Researcher: A glutamate on one helix of the target takes hydrogen bonds from two binder side chains while a third, a phenylalanine, rests against it. The target is a phosphoribosyltransferase domain-containing protein from Marinilactibacillus, and the binder is a nanobody.

Target sequence: MNKCVWCKREIITNFSISQLLTFTKIEPRVVCGTCALKFDTIKLDLCCPKCHRKQLDKSICQDCMNWQKIYPDYPFSHYALYSYDEFGKEWMERFKFTGDIRVAKMVADSLAKVISGYKAIDMIIPIPISKKSFARRGFNQTEILLKTAGVSFIQVLENKSIESNQASKNRRERLETVQPFSIKKEMKPKLCNKNVMIIDDVYTTGRTILFAVECVLAAGARNVKTLSLFR

Starting nanobody: QVQLVESGGGLVQPGGSLRLSCAASGRISDGSFINWVRQPPGKGLEWVSGIFLHSGTKTYADSVEGRFTIIRDNDKKMVYLQMTSLKTEDTAVYYCAKGYNVGGIGTLTYEGQGTQVTVSS

Backbone model:
């Protein structure tokens, strides 16, 4: 008997007569219906069209209006699957910080389906974690999501953020925030004129993803799409 | 509308150094990607280097990496190209251009006269 990866309750599978008569392979469920409904799927009519912030209409949100002032030439487009609500934060805590990577199965099929809807993506690039975060956590959460979804990806970005100290920087540098990413040297020529997708787990202000977008565009990428589980 | 004006070119011997300046007049956003492109005598445009003004994220053509440094000064609305170890093949008119190098160099916007760099013994 299968147990839900989240609540650990047994999953009761009911077969239709047509499923039995067709001899179709029946895949076991890994998430019960109650836990599956806890994800707040973002409705396209009720979100910012640029970043998928959940809202009452589809106007451009203030964060995106601010980013357009900074990046007027970038056709900003971000897709997020779920709203980062109370359950989303609880799920992220269990996945990312408690290290229960089996809960990635709860979103894997949806993630794979959304990604498969994009045509002409040449490379899928996960946001890297810092060396300090990797030493503490033991895994890159975005890579685990992609592996669980059966999605091929390429490690193009390095996280060069050294928590050396913000206190020693002059006031100007503290206000401008340092670029935390770089392109792996051997990957730079492979990005030229490519359509790429950058994937992260959570989009909050957009800053992390936009820094990654800068690296990839600077390397000559043709088009950059961005995607996250949560917004 | 933003206008980009180049200066700092000149005649220099092989192995020498030169610093080019790109002055932005008008409103230029911190997220702009500013490029140096060059046109050698009798040849087409060649991309040299680029920098995001917001982050300082920068990149170089293989032919100049290690010899040229692109530098921003957002307060003065300036971008510089510090060139060292100059070679005769670096002889070109240098232009400052805005935009991403998507689909090739022709998508970049430049309106200046350029600045001549001549490297000869």

Modeller: That glutamate is target E214. Numbering runs sequentially along each chain, without an antibody scheme. Every structure and binding effect here is computed, not measured. Each variant is compared with its parent, the best design so far.

Researcher: Binder F52 lies against target E214, L217 and A218. Does the nanobody bind better with F52M?

Modeller: No, it is predicted to bind far worse. The variant has no reliable placement on the target. A flexible methionine probably cannot replace the broad, rigid face that the ring offers this helix.

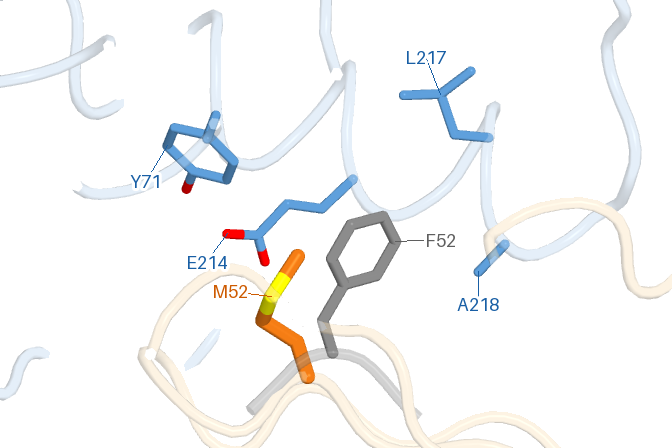
F52M beside target Y71, E214, L217 and A218, with the old side chain gray, the new one orange and target residues blue. These views use one predicted model apiece and draw its polar contacts as dashes; the description keeps to bonds found in a majority of the models.

Researcher: Is F52S, facing those same target residues, a neutral change for binding?

Modeller: No, it is predicted to be severely detrimental, and the binding mode is again uncertain. A small, polar serine would presumably leave the nonpolar surface of target L217 and A218 uncovered.

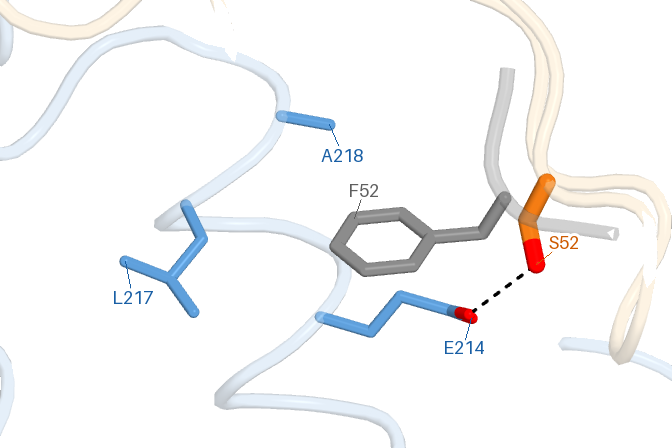
F52S with target E214, L217 and A218.

Researcher: Binder T59 hydrogen-bonds to target K188 and touches A218. Were the binder to carry T59W, how would it fare?

Modeller: Likely far worse than the parent. No dependable complex emerges. Tryptophan removes the hydroxyl that meets the lysine and may be too bulky to sit beside target A218.

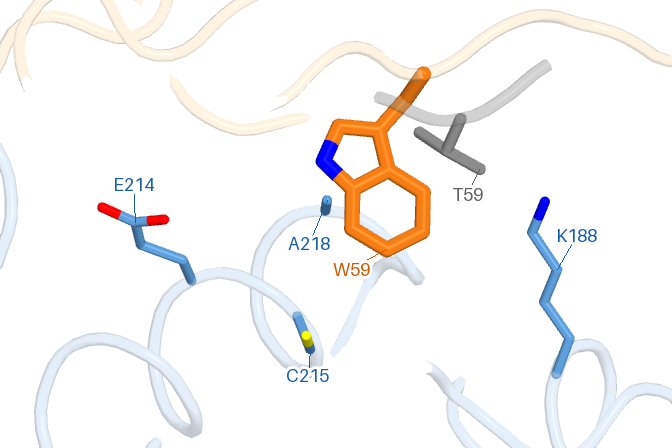
T59W with target K188, E214, C215 and A218.

Researcher: Binder I28 has no consistent contact with the target. Does I28T improve binding?

Modeller: Yes, predicted binding is better, and I28T is carried forward. The threonine makes no consistent contact in this variant either, so the contacts don't explain the gain.

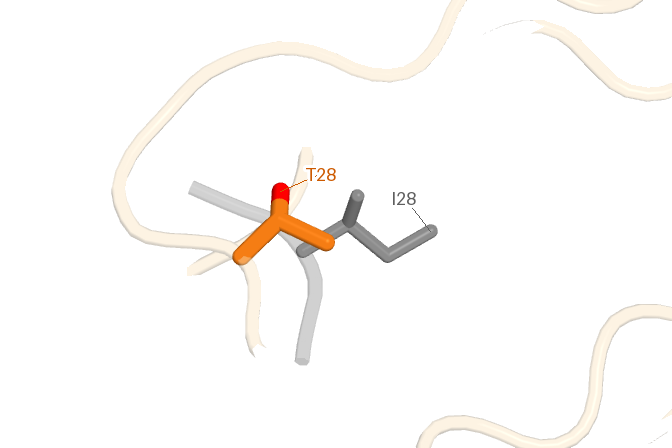
I28T, with no target residue near enough to draw.

Researcher: In this parent, binder F52 touches target Y71 as well as E214, L217 and A218. Is F52K neutral?

Modeller: No, the predicted loss is large, and the binder cannot be placed with confidence. Lysine could in principle pair with target E214, but like methionine and serine it lacks the ring that this patch seems to need.

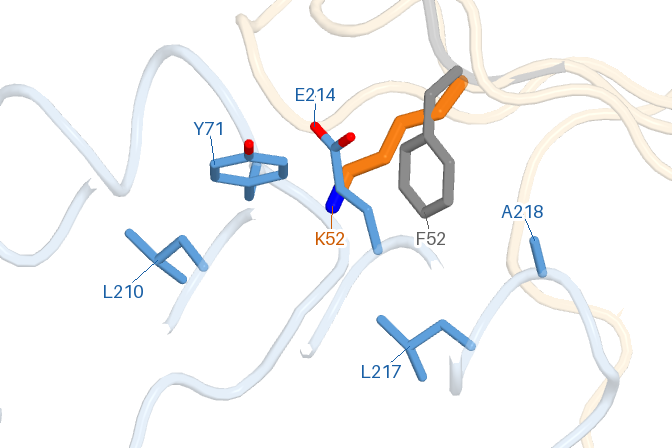
F52K laid onto the earlier design's pose, with target Y71, L210, E214, L217 and A218.

Researcher: Binder T57 hydrogen-bonds to target Q179 and E214. How would a variant with T57K fare?

Modeller: Likely far worse than the parent, with no trustworthy docked arrangement. Threonine's short side chain reaches both partners, whereas lysine probably overshoots them, despite a charge that complements the glutamate.

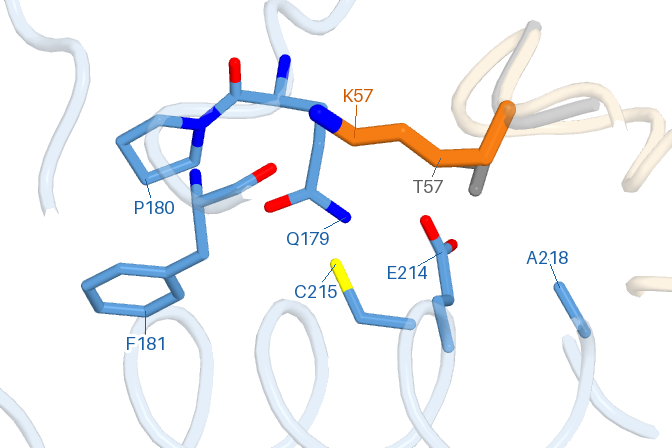
T57K laid onto the earlier design's pose, with target Q179, P180, F181, E214, C215 and A218.

Researcher: Binder Y100 rests against target D73, Y74 and L217. Does the nanobody bind better with Y100W?

Modeller: No, it is predicted to bind worse. Tryptophan keeps those contacts and adds target Y71, while binder H54 gains target F211. However, binder F52 loses target L217, and binder T59 loses its hydrogen bond to target K188. The larger ring may fit only by shifting the rest of the interface.

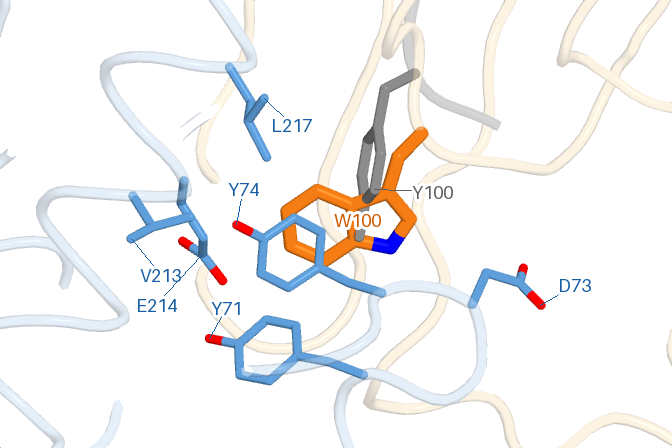
Y100W with target Y71, D73, Y74, V213, E214 and L217.

Researcher: Binder G104 makes no lasting contact with the target. Is G104N neutral?

Modeller: No, it is predicted to be strongly beneficial, and it joins I28T in the parent. The asparagine has no lasting contact either, but binder Y100 gains a hydrogen bond to the backbone of target P72. Target D73 loses its salt bridge with binder K98 and its contact with Y100, and binder V102 leaves target R222. Replacing a flexible glycine may settle the loop differently, an indirect effect.

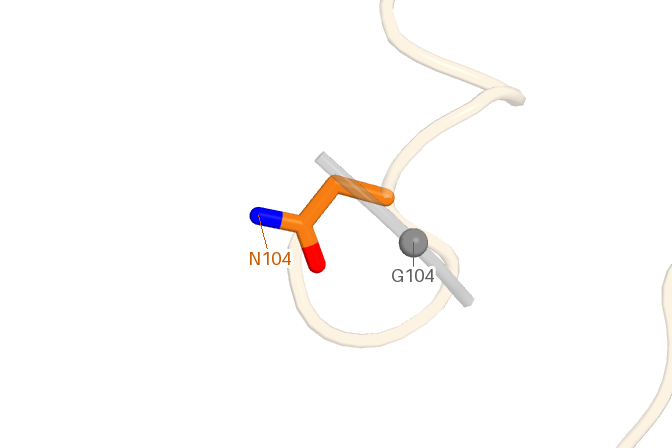
G104N, with no target residue close enough to show.

Researcher: Binder Y100 now has that bond to target P72 and lies against Y74 and L217. How would Y100M fare?

Modeller: Likely far worse than the parent. Methionine touches target D73, Y74 and L217 but cannot donate the hydrogen bond. Binder F52 also loses target Y71, and binder T59 loses a bond to the backbone of target A218, suggesting that the tyrosine helps seat the wider interface.

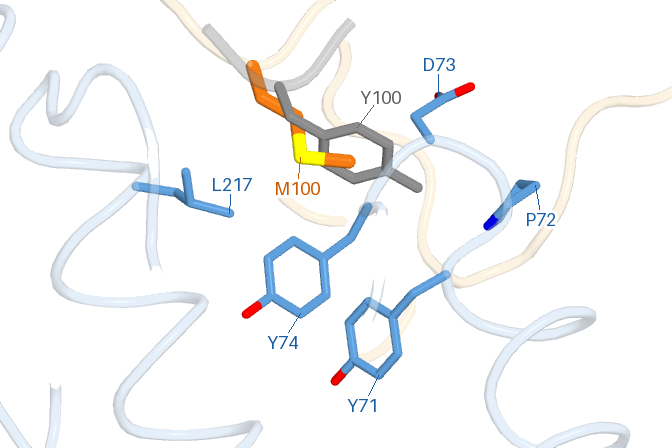
Y100M with target Y71, P72, D73, Y74 and L217.

Researcher: Binder V102 only grazes target L217, A218 and G220. Is binding better with V102A?

Modeller: No, it is predicted to be worse. Alanine touches target A218 and forms a backbone-to-backbone hydrogen bond with L217. Binder K98 and Y100 regain target D73, and binder F52 trades target L217 for A218. But binder S55 loses target F211, and binder T57 loses its bond to target Q179. Drawing this loop closer may cost more elsewhere than it gains.

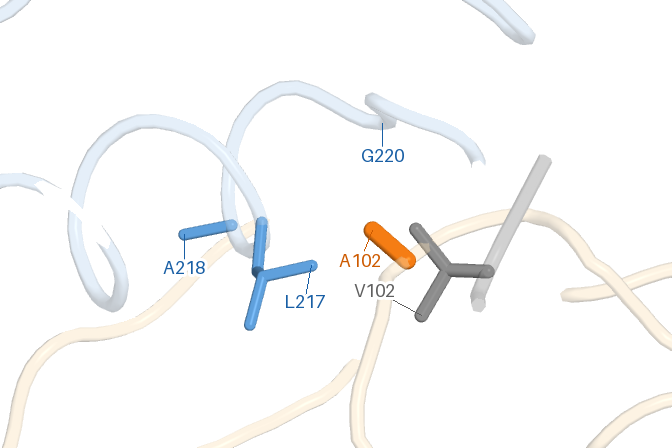
V102A with target L217, A218 and G220.

Researcher: Is V102G, which removes that lightly touching side chain altogether, neutral?

Modeller: No, it is computed to be very detrimental. Glycine just brushes target G220. Binder K98 and Y100 again regain target D73, but Y100 loses its bond to target P72. The penalty grows as the side chain shrinks, so valine may support the loop's shape.

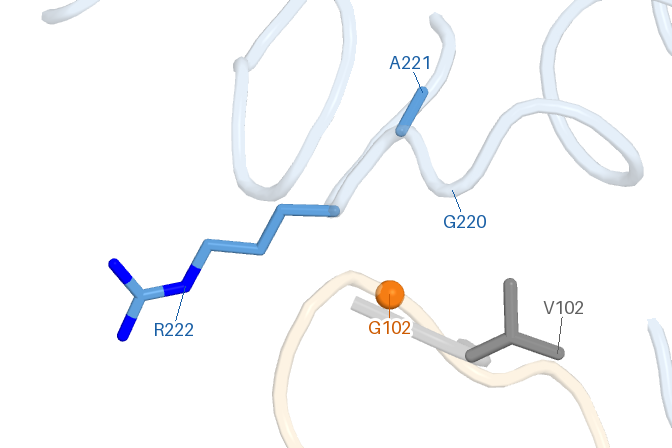
V102G, with the old binder laid onto the new pose, beside target G220, A221 and R222.

Researcher: Binder G103 skims target C192 and G220. Were the binder to carry G103A, how would it compare?

Modeller: Likely on par with the parent, which stays unchanged. Alanine touches target N193, so there seems to be room for a methyl group but little to gain from it.

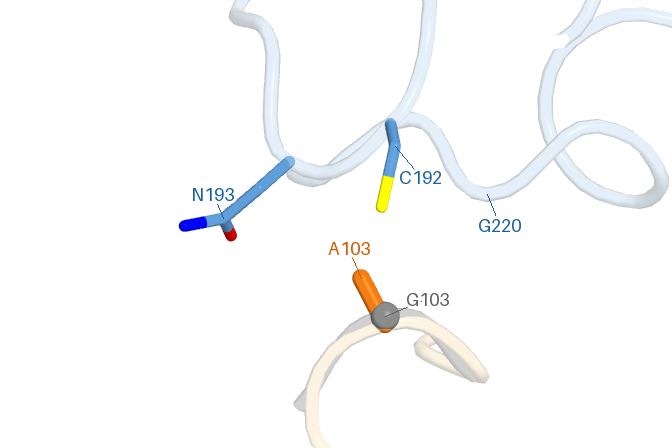
G103A with target C192, N193 and G220.

Researcher: Binder S32 has only glancing contact with target I70 and P72. Does the nanobody bind better with S32G?

Modeller: Yes, predicted binding is better, and S32G is kept alongside I28T and G104N. The glycine's backbone hydrogen-bonds to the backbone of target I70. Losing the side chain probably lets the main chain turn or approach enough to make that bond.

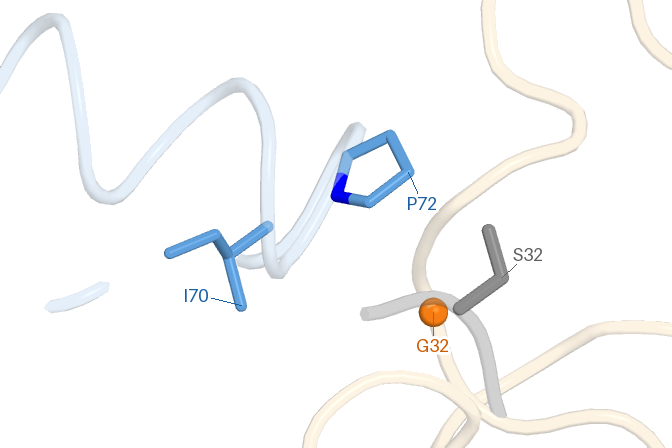
S32G with target I70 and P72.

Researcher: In this parent, binder Y100 contacts target Y71, Y74 and L217 and still bonds to the P72 backbone. Is Y100F neutral?

Modeller: No, it is predicted to be detrimental. Phenylalanine lies against target P72, D73, Y74 and L217 without the hydrogen bond. Only the hydroxyl is removed, which suggests that its bond contributes.

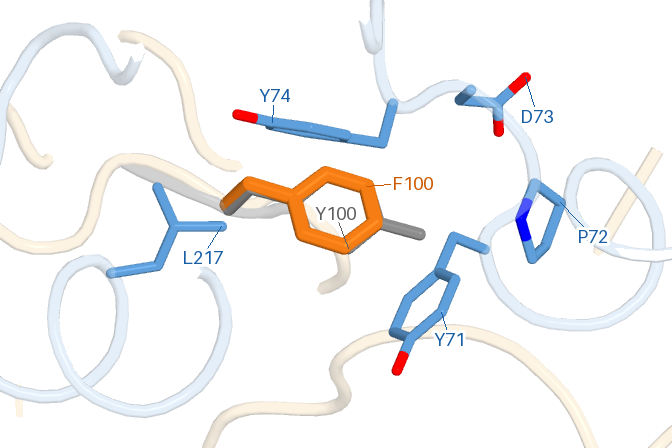
Y100F with target Y71, P72, D73, Y74 and L217.

Researcher: Starting from those same tyrosine contacts, how would Y100V fare?

Modeller: Likely worse than the parent. Valine reaches only target D73 and L217. It has no hydroxyl and appears too short to meet target Y71 and Y74.

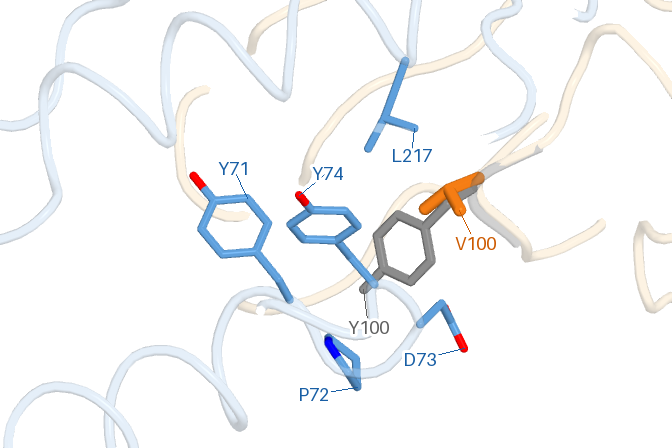
Y100V with target Y71, P72, D73, Y74 and L217.

Researcher: Does binding improve with Y100H, which puts a smaller, polar ring in that tyrosine's place?

Modeller: No, it is predicted to be far worse. Histidine bonds to the backbone of target D73 instead of P72 and touches Y74, P75 and L217, while binder S55 loses target F211. A ring with a donor is apparently not enough without tyrosine's reach. The contacts don't fully explain why valine suffers less.

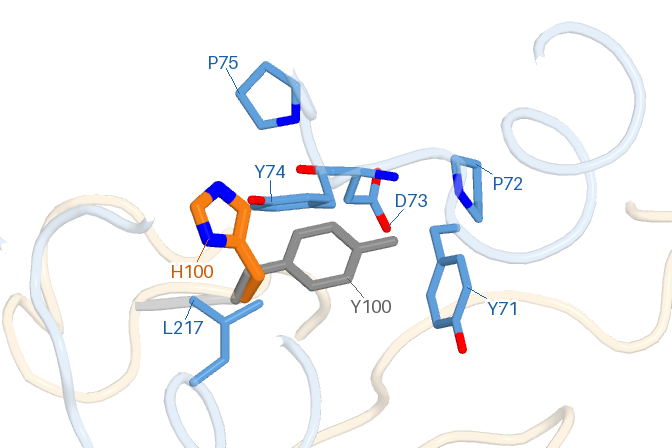
Y100H with target Y71, P72, D73, Y74, P75 and L217.

Researcher: Which design comes out best overall?

Modeller: The one with I28T/S32G/G104N. It is predicted to bind far better than the start, and its interface is modelled with confidence. In it, binder T28 touches target P72, and binder N101 touches target R222.

Final nanobody: QVQLVESGGGLVQPGGSLRLSCAASGRTSDGGFINWVRQPPGKGLEWVSGIFLHSGTKTYADSVEGRFTIIRDNDKKMVYLQMTSLKTEDTAVYYCAKGYNVGNIGTLTYEGQGTQVTVSS

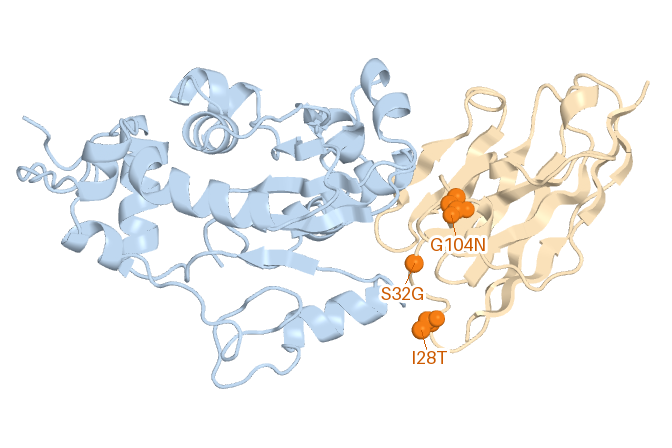
The whole final complex, with the target pale blue, the binder pale orange and the changes I28T/S32G/G104N as orange spheres.

Researcher: So what does this target want from a binder?

Modeller: The predictions favor two aromatic side chains around target Y71 and L217: phenylalanine at binder position 52, and tyrosine at 100, whose hydroxyl reaches the backbone of target P72. They favor short hydroxyl-bearing residues beside these, with binder T57 bonding to target Q179 and E214, and binder T59 to target K188 and the A218 backbone. Binder S55 also bonds to target E214, though no variant tests it.

Around that core, they favor threonine at binder position 28, glycine at 32 to meet the backbone of target I70, valine at 102 and asparagine at 104, the last two probably for loop shape. They argue against replacing either aromatic, putting long or bulky side chains at 57 or 59, and shrinking 102, even when that restores a salt bridge to target D73.